Designing a minibinder against a MarR family regulator

The binder covers a mostly helical surface on a MarR family winged helix-turn-helix transcriptional regulator from Rhodobacterales. Nonpolar and aromatic side chains lie here among polar groups and several glutamates, and the site extends to the target's C-terminal end.

Target sequence: MRNDAPILLSELSQCANANLRRTMRAVGRHYDQALKPSGLKATQFTLLAVLANKPEMPVTQLAEVMGMDRTTLTRNLGPLQRSGWIENGREEDERVRLISLSEAGFEKVEQAVPMWRAAQARVVDALGVPGVAELNEVLAALSLSAEQ

Starting minibinder, 94 residues: RRRPLTPEQRAEFRAEGERFARFLDKVVRQNPDVSPDALRRLIEQQLVMKSAFVPDPGIAESMAELFLEVYEEQGDDPRVLEALRAAVREIFAP

Backbone model:
Amino acid sequence: MRNDAPILLSELSQCANANLRRTMRAVGRHYDQALKPSGLKATQFTLLAVLANKPEMPVTQLAEVMGMDRTTLTRNLGPLQRSGWIENGREEDERVRLISLSEAGFEKVEQAVPMWRAAQARVVDALGVPGVAELNEVLAALSLSAEQ
Amino acid sequence: RRRPLTPEQRAEFRAEGERFARFLDKVVRQNPDVSPDALRRLIEQQLVMKSAFVPDPGIAESMAELFLEVYEEQGDDPRVLEALRAAVREIFAP
């Protein structure tokens, strides 16, 4: 008796990966559109905002924080460095790459914050302040579970 | 360098810190075998993201220190306390 039928459509509607990717595309476009006058994509804004609060950050730490592998992070940093928004820090060990926000990078983040707030306000309107917090906690717990 | 919080900032960040403390305790209850390194990485990611949208690095550091104080008062798990201390030190060390 064969009971290994293909995945049913009702099971696919519960696929965490498919739902997260669809949501990521929709929400990502929303933030990208809001940030468009700044010239930043949403991921670029997040990278710069993270750097704004630490004078120098090892690339390995930034990759961990962003949930990116080193190759993906390096590709994302290139345009930011070419735009003059990030700088390499001085290193005692040439194997440790430190990154910091330049003065122009700080200015870019400050310019972009109101645009990000407009995007964030739409999400808060949809979910409420407690709903946003609950969403982010579920996402963090899911990421932790997936990485084990 | 750390900056003092206004009473309004302190109240707001304390409420957020209480929520964060409950979240971390829930995480370890649901993941009893979580490694110390995975827990530290989660806490670092959460602290970095929460502080990324605080406009002043000195205020962001004071917020993180307040979250640690709240966990010391209200949290239940020494693994979380150790990881939170390590994360705050790693993020905001000179």

All structures here are computer models, and all binding effects are predicted from them, not measured. Each mutant is built on and compared with the current lead, the best design so far, which at first is the starting design. Mutations are always in the binder.

1. What does F23M/Q46Y, in helices 1 and 2, do to the complex? Prediction: a large loss. In the starting design, binder F23 rests against target E137 and binder Q46 grazes target A140. The mutant cannot be placed reliably on the target, so there are no new contacts to show which mutation is responsible.

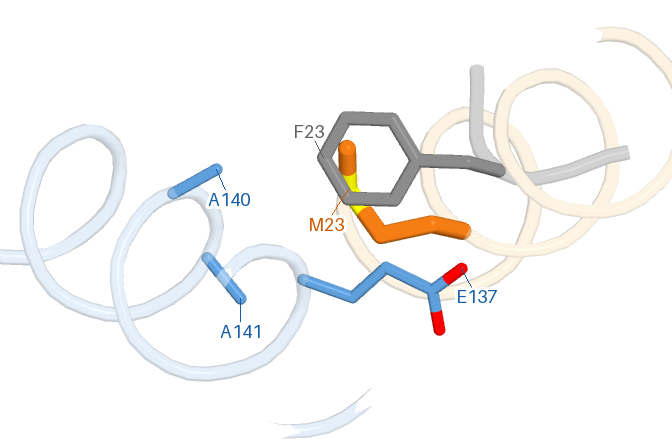
F23M beside target E137, A140 and A141, with the old side chain gray, the new one orange and target residues blue. Each close-up shows one of several predicted models, with close polar atoms joined by dashes; only those that persist from model to model count as bonds in the text.

2. Does removing a loop charge with D33N matter? Prediction: the mutation is neutral, and the current lead stays. Binder D33 only brushes target Q148, and asparagine makes no lasting contact, so the charge probably contributes little to the interface.

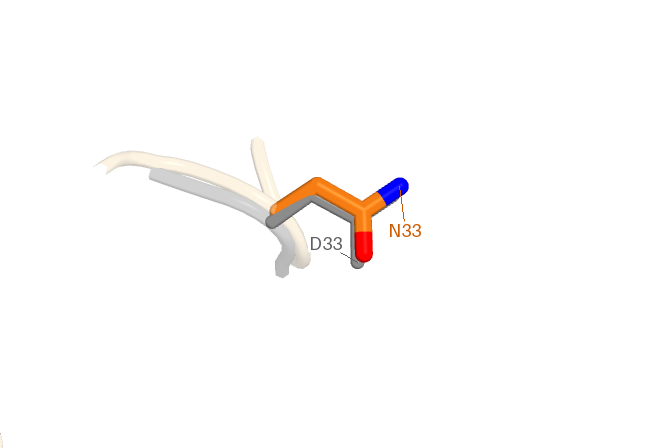
D33N, with no target residue near enough to draw.

3. How does R40W/F53M, in helix 2 and the following loop, fare? Prediction: it strongly destabilizes the complex. Binder R40 has no regular partner, whereas binder F53 nestles against target F45, A49 and W116. The mutant has no dependable modelled arrangement, which leaves the effects of the two mutations unresolved.

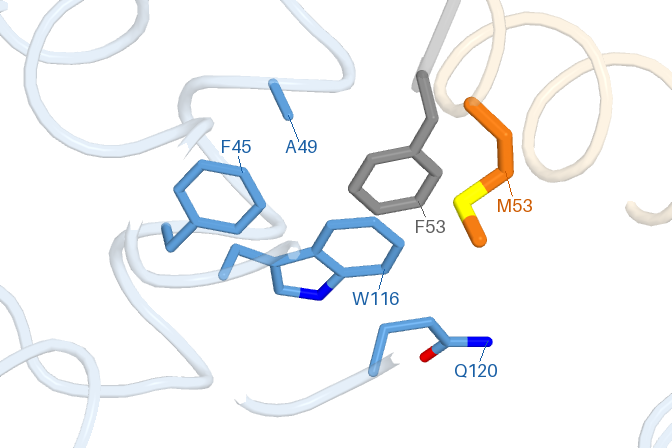
F53M with target F45, A49, W116 and Q120.

4. What follows from F23Y/R41N, in helices 1 and 2? Prediction: the pair is strongly deleterious. Beforehand, binder F23 lies against target E137 and binder R41 against target E64; afterward, no reliable binding mode emerges. Removing a positive charge near a glutamate could be costly, as could the added hydroxyl, but neither is tested alone.

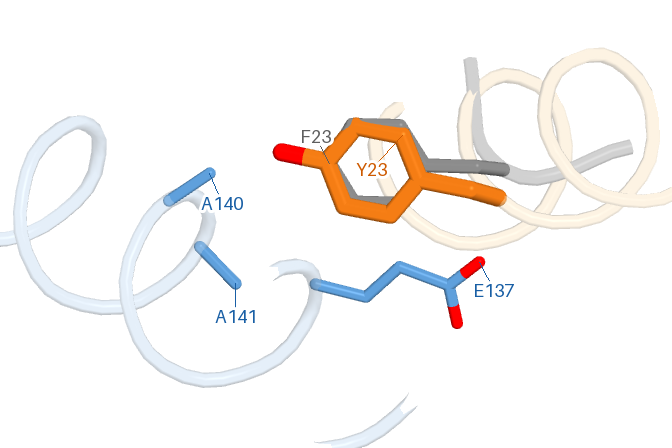
F23Y with target E137, A140 and A141.

5. What happens with Q46R/F53A, in helix 2 and the loop beyond it? Prediction: a large loss, leaving the starting design as the current lead. Binder Q46 originally skims target A140, and binder F53 meets target F45, A49 and W116. The mutant's placement is uncertain. Alanine may be too small to cover that nonpolar patch, though the new arginine could also contribute.

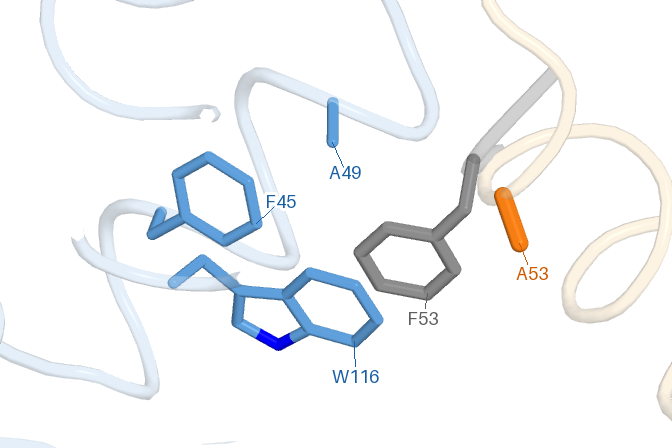
F53A with target F45, A49 and W116.

6. Does D33E, a longer acidic side chain in the loop, change anything? Prediction: no appreciable change, and the mutation is not kept. The faint contact of binder D33 with target Q148 gives way to no consistent contact. Together with D33N, this suggests a tolerant position at the edge of the interface.

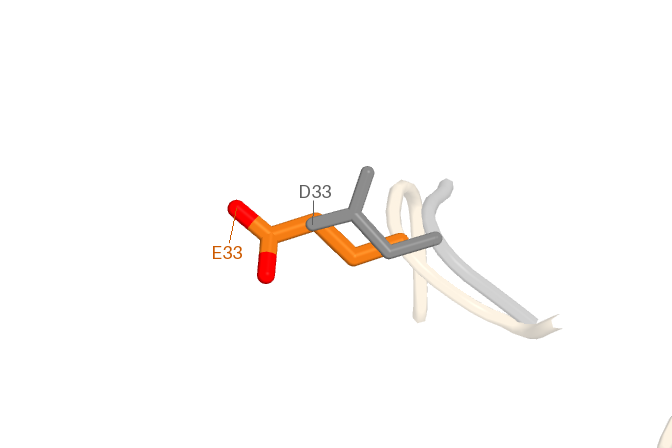
D33E, with no target residue within drawing range.

7. What is the effect of E44F/F53M/A60L, spanning helix 2 to helix 3? Prediction: it stabilizes the complex and becomes the current lead. Binder E44 sits near the like charge of target E64, while its replacement, F44, packs against target K54, Q61 and V65. Binder M53 retains target W116 from the phenylalanine's patch, and binder L60 turns a glancing touch on target N53 into packing. Binder P57 also gains contact with target P55, and the backbone of binder A93 hydrogen-bonds to target K54. Trading repulsion for nonpolar contact is a plausible cause, but no mutation is isolated. F53M, also present in mutant 3, is evidently tolerable in this combination.

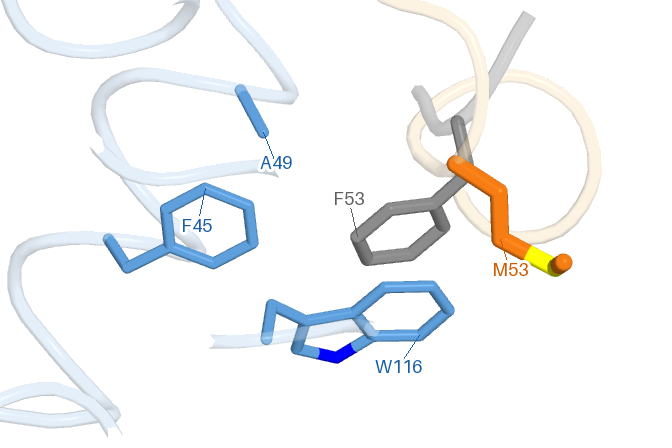
F53M with target F45, A49 and W116.

8. How does the helix 3 mutation L60F compare? Prediction: a loss, so leucine stays. Both side chains lie against target N53, and the contacts do not explain the difference. A rigid ring may fit this spot less comfortably.

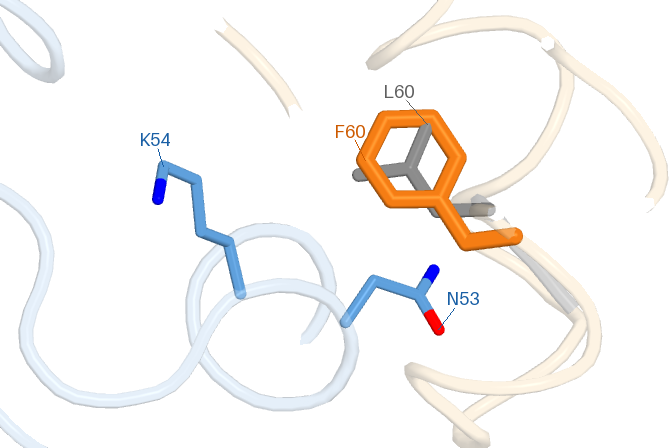
L60F with target N53 and K54.

9. What comes of lengthening a loop amide with N31Q? Prediction: the mutation is beneficial and joins the current lead. Binder N31 scarcely reaches target Q148, but Q31 hydrogen-bonds to the backbone of target A141 and S145 and leans on S145. Binder L42 also picks up target L144. The extra methylene probably brings the amide within reach of the target's C-terminal helix.

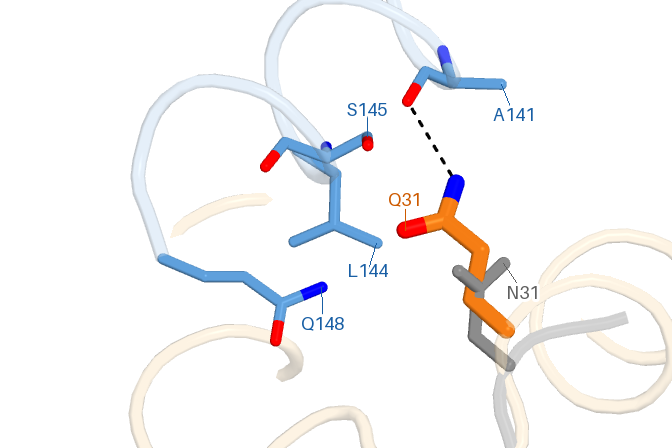
N31Q with target A141, L144, S145 and Q148.

10. What does A52N do in the loop after helix 2? Prediction: it is neutral and is not carried forward. Binder A52 touches target A49 and V50, whereas asparagine finds no steady partner. Binder V48 and M49 also lose target V65, and M49 loses target T46. The contacts do not explain why these changes cost so little.

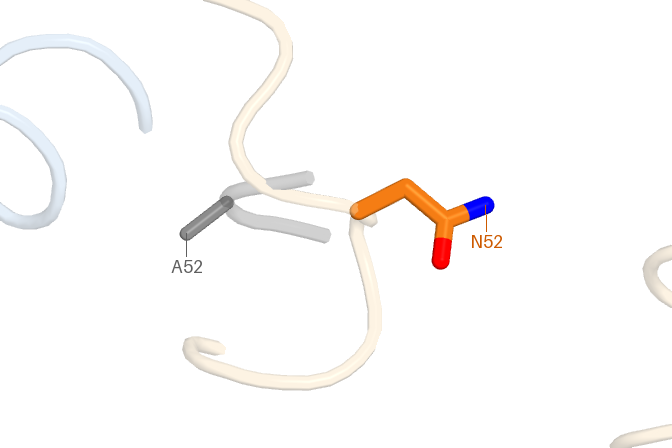
A52N, with the old binder overlaid on the new pose and no target residue close enough to draw.

11. How does V27T/Q31S, in helix 1 and the next loop, affect the complex? Prediction: it is destabilizing. Binder V27 packs against target A141 and L144, but the more polar threonine only grazes L144. Binder S31 loses the glutamine's hydrogen bonds to target A141 and S145, presumably because it is too short. Either change could outweigh a new contact between binder R19 and target E137.

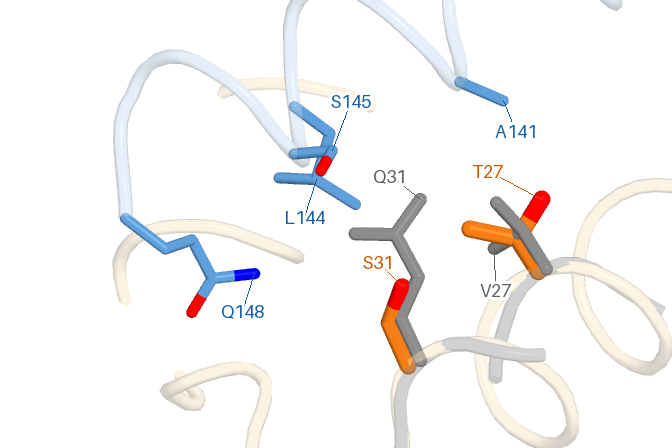
Q31S and V27T with target A141, L144, S145 and Q148.

12. What is the result of I91F in helix 4? Prediction: a large loss. In the current lead, binder I91 hardly touches target K54, while F91 packs against it and forms a backbone hydrogen bond to it. Binder Q45 also gains a hydrogen bond to the backbone of target V65. However, binder F23 loses target A140, and binder M49 loses target T46 and V65. The larger ring may shift the binder, adding local contact at the expense of packing elsewhere.

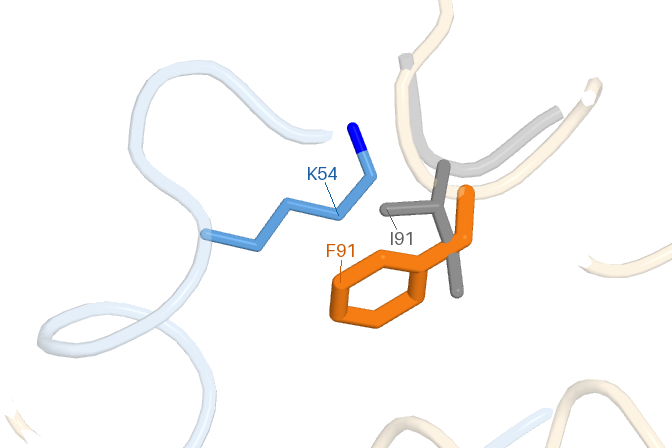
I91F with target K54.

13. Where does Q45E/L60Y, in helices 2 and 3, leave the design? Prediction: the pair is deleterious. Binder E45 keeps the glutamine's contact with target V65 but presses a negative charge against target E64. Binder Y60 touches target N53, where leucine also reaches target K54. The backbone of binder A52 gains a hydrogen bond to target N53, while binder F23 and M49 lose target A140 and T46, respectively. Charge repulsion and, as with L60F, an awkward ring may both contribute.

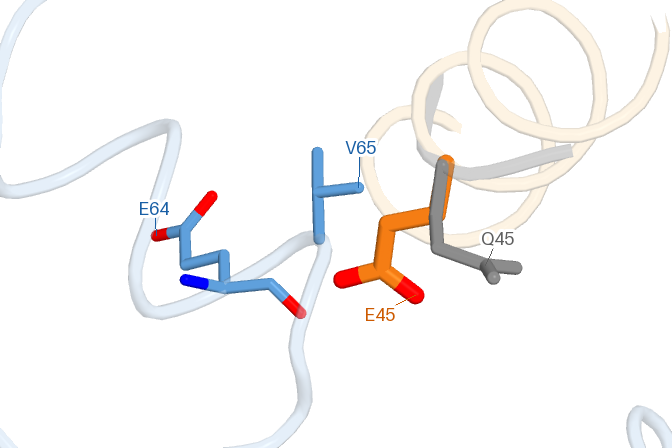
Q45E with target E64 and V65.

14. What about Q31H/F44L/Q46N, in helix 2 and the preceding loop? Prediction: a loss, and the current lead stands. Binder H31 merely brushes target L144 and S145, without the glutamine's hydrogen bonds. Binder L44 keeps target V65 but gives up target K54 and Q61, and binder position 46 still only skims target A140. The thinner contacts at 31 and 44 are likely causes, despite a new hydrogen bond from binder Q45 to the backbone of target E64.

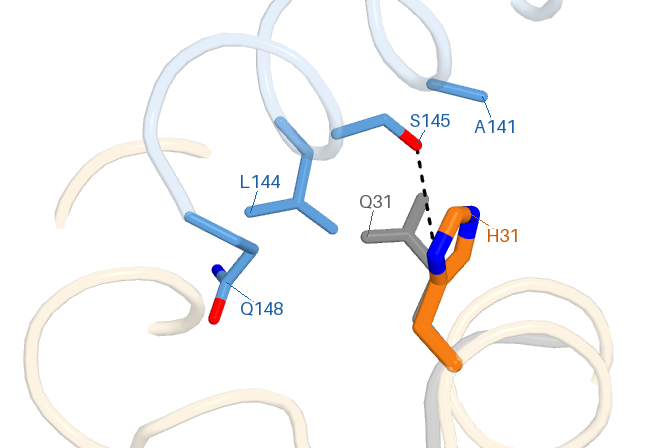
Q31H with target A141, L144, S145 and Q148.

15. How does V27L/P55R, in helix 1 and the loop before helix 3, perform? Prediction: a gain, and both mutations enter the current lead. Binder L27 preserves the valine's contacts with target A141 and L144. Binder P55 touches target V109, whereas R55 forms salt bridges with target E103 and E110 and lies along target F106. Binder V48 and S51 add contacts with target N53, and binder M53 with target A49, although binder V48 and M49 lose target V65 and M49 loses target T46. Arginine's charge seems well matched to the acidic helix, but leucine may share the credit.

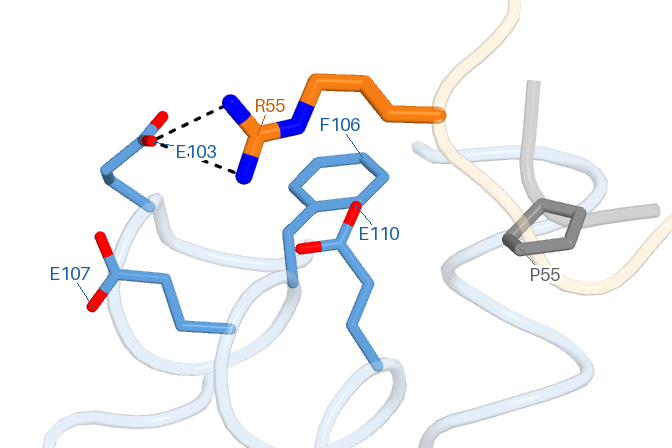
P55R with target E103, F106, E107 and E110, the old binder overlaid on the new pose.

16. What does Q31S/V48M, in the loop after helix 1 and in helix 2, bring? Prediction: it destabilizes the complex. Serine forfeits the hydrogen bonds of binder Q31 to target A141, S145 and Q148. Binder M48 meets target V65 instead of target V50 and N53, and binder F44 and L60 both lose target K54. New interactions, including a salt bridge between binder R40 and target E64, apparently do not compensate. Q31S is again a suspect, though it is not tested alone.

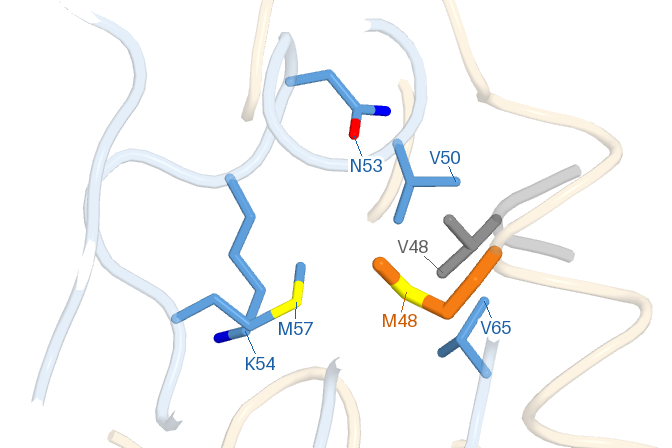
V48M with target V50, N53, K54, M57 and V65.

17. What is the outcome of F44Q/R55W, in helix 2 and the following loop? Prediction: the pair is neutral, so the current lead is retained. Binder Q44 keeps only target Q61 from the phenylalanine's partners. Binder W55 exchanges the arginine's salt bridges for broad packing on target A52, F106, V109, E110 and V113. Among other shifts, binder R40 gains a salt bridge with target E64, and binder S51 loses target N53. Gains and losses may cancel, so neither mutation is necessarily neutral alone.

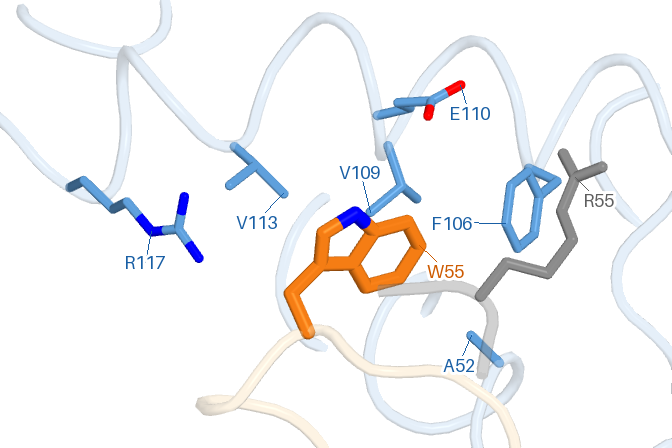
R55W with target A52, F106, V109, E110, V113 and R117, the old binder overlaid on the new pose.

The best design overall is mutant 15, which carries V27L/N31Q/E44F/F53M/P55R/A60L. It shows a large predicted gain over the start, and its interface is modelled with confidence.

Final sequence: RRRPLTPEQRAEFRAEGERFARFLDKLVRQQPDVSPDALRRLIFQQLVMKSAMVRDPGILESMAELFLEVYEEQGDDPRVLEALRAAVREIFAP

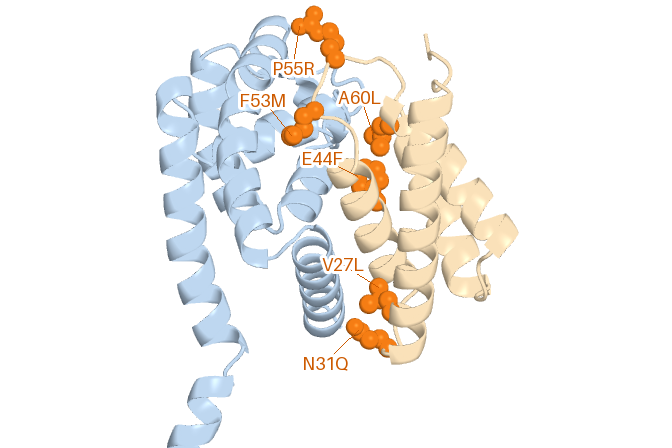
The whole final complex, with the target pale blue, the binder pale orange and side chains that differ from the start as orange spheres.

What does this target want from a binder? Along its C-terminal helix, the predictions favor glutamine at binder position 31, long enough to hydrogen-bond to the backbone of target A141 and S145. This is the only gain traced to a single mutation. Nearby, nonpolar binder residues 27, 34 and 42 cover target L144, and binder F23 rests on target E137.

The other preferences come from combined mutations. The favored design has phenylalanine at binder position 44 against target K54, Q61 and V65, a sizeable nonpolar side chain at 53 against target F45, A49 and W116, and leucine at 60 beside target K54. At binder position 55, arginine pairs with target E103 and E110, although tryptophan may serve through packing instead. Binder backbone hydrogen bonds to target N53, K54 and Q148 support these contacts.

The predictions argue against aromatic replacements at binder positions 60 and 91. Less directly, they disfavor acidic side chains near target E64, serine or histidine at binder position 31, threonine at 27 and alanine at 53.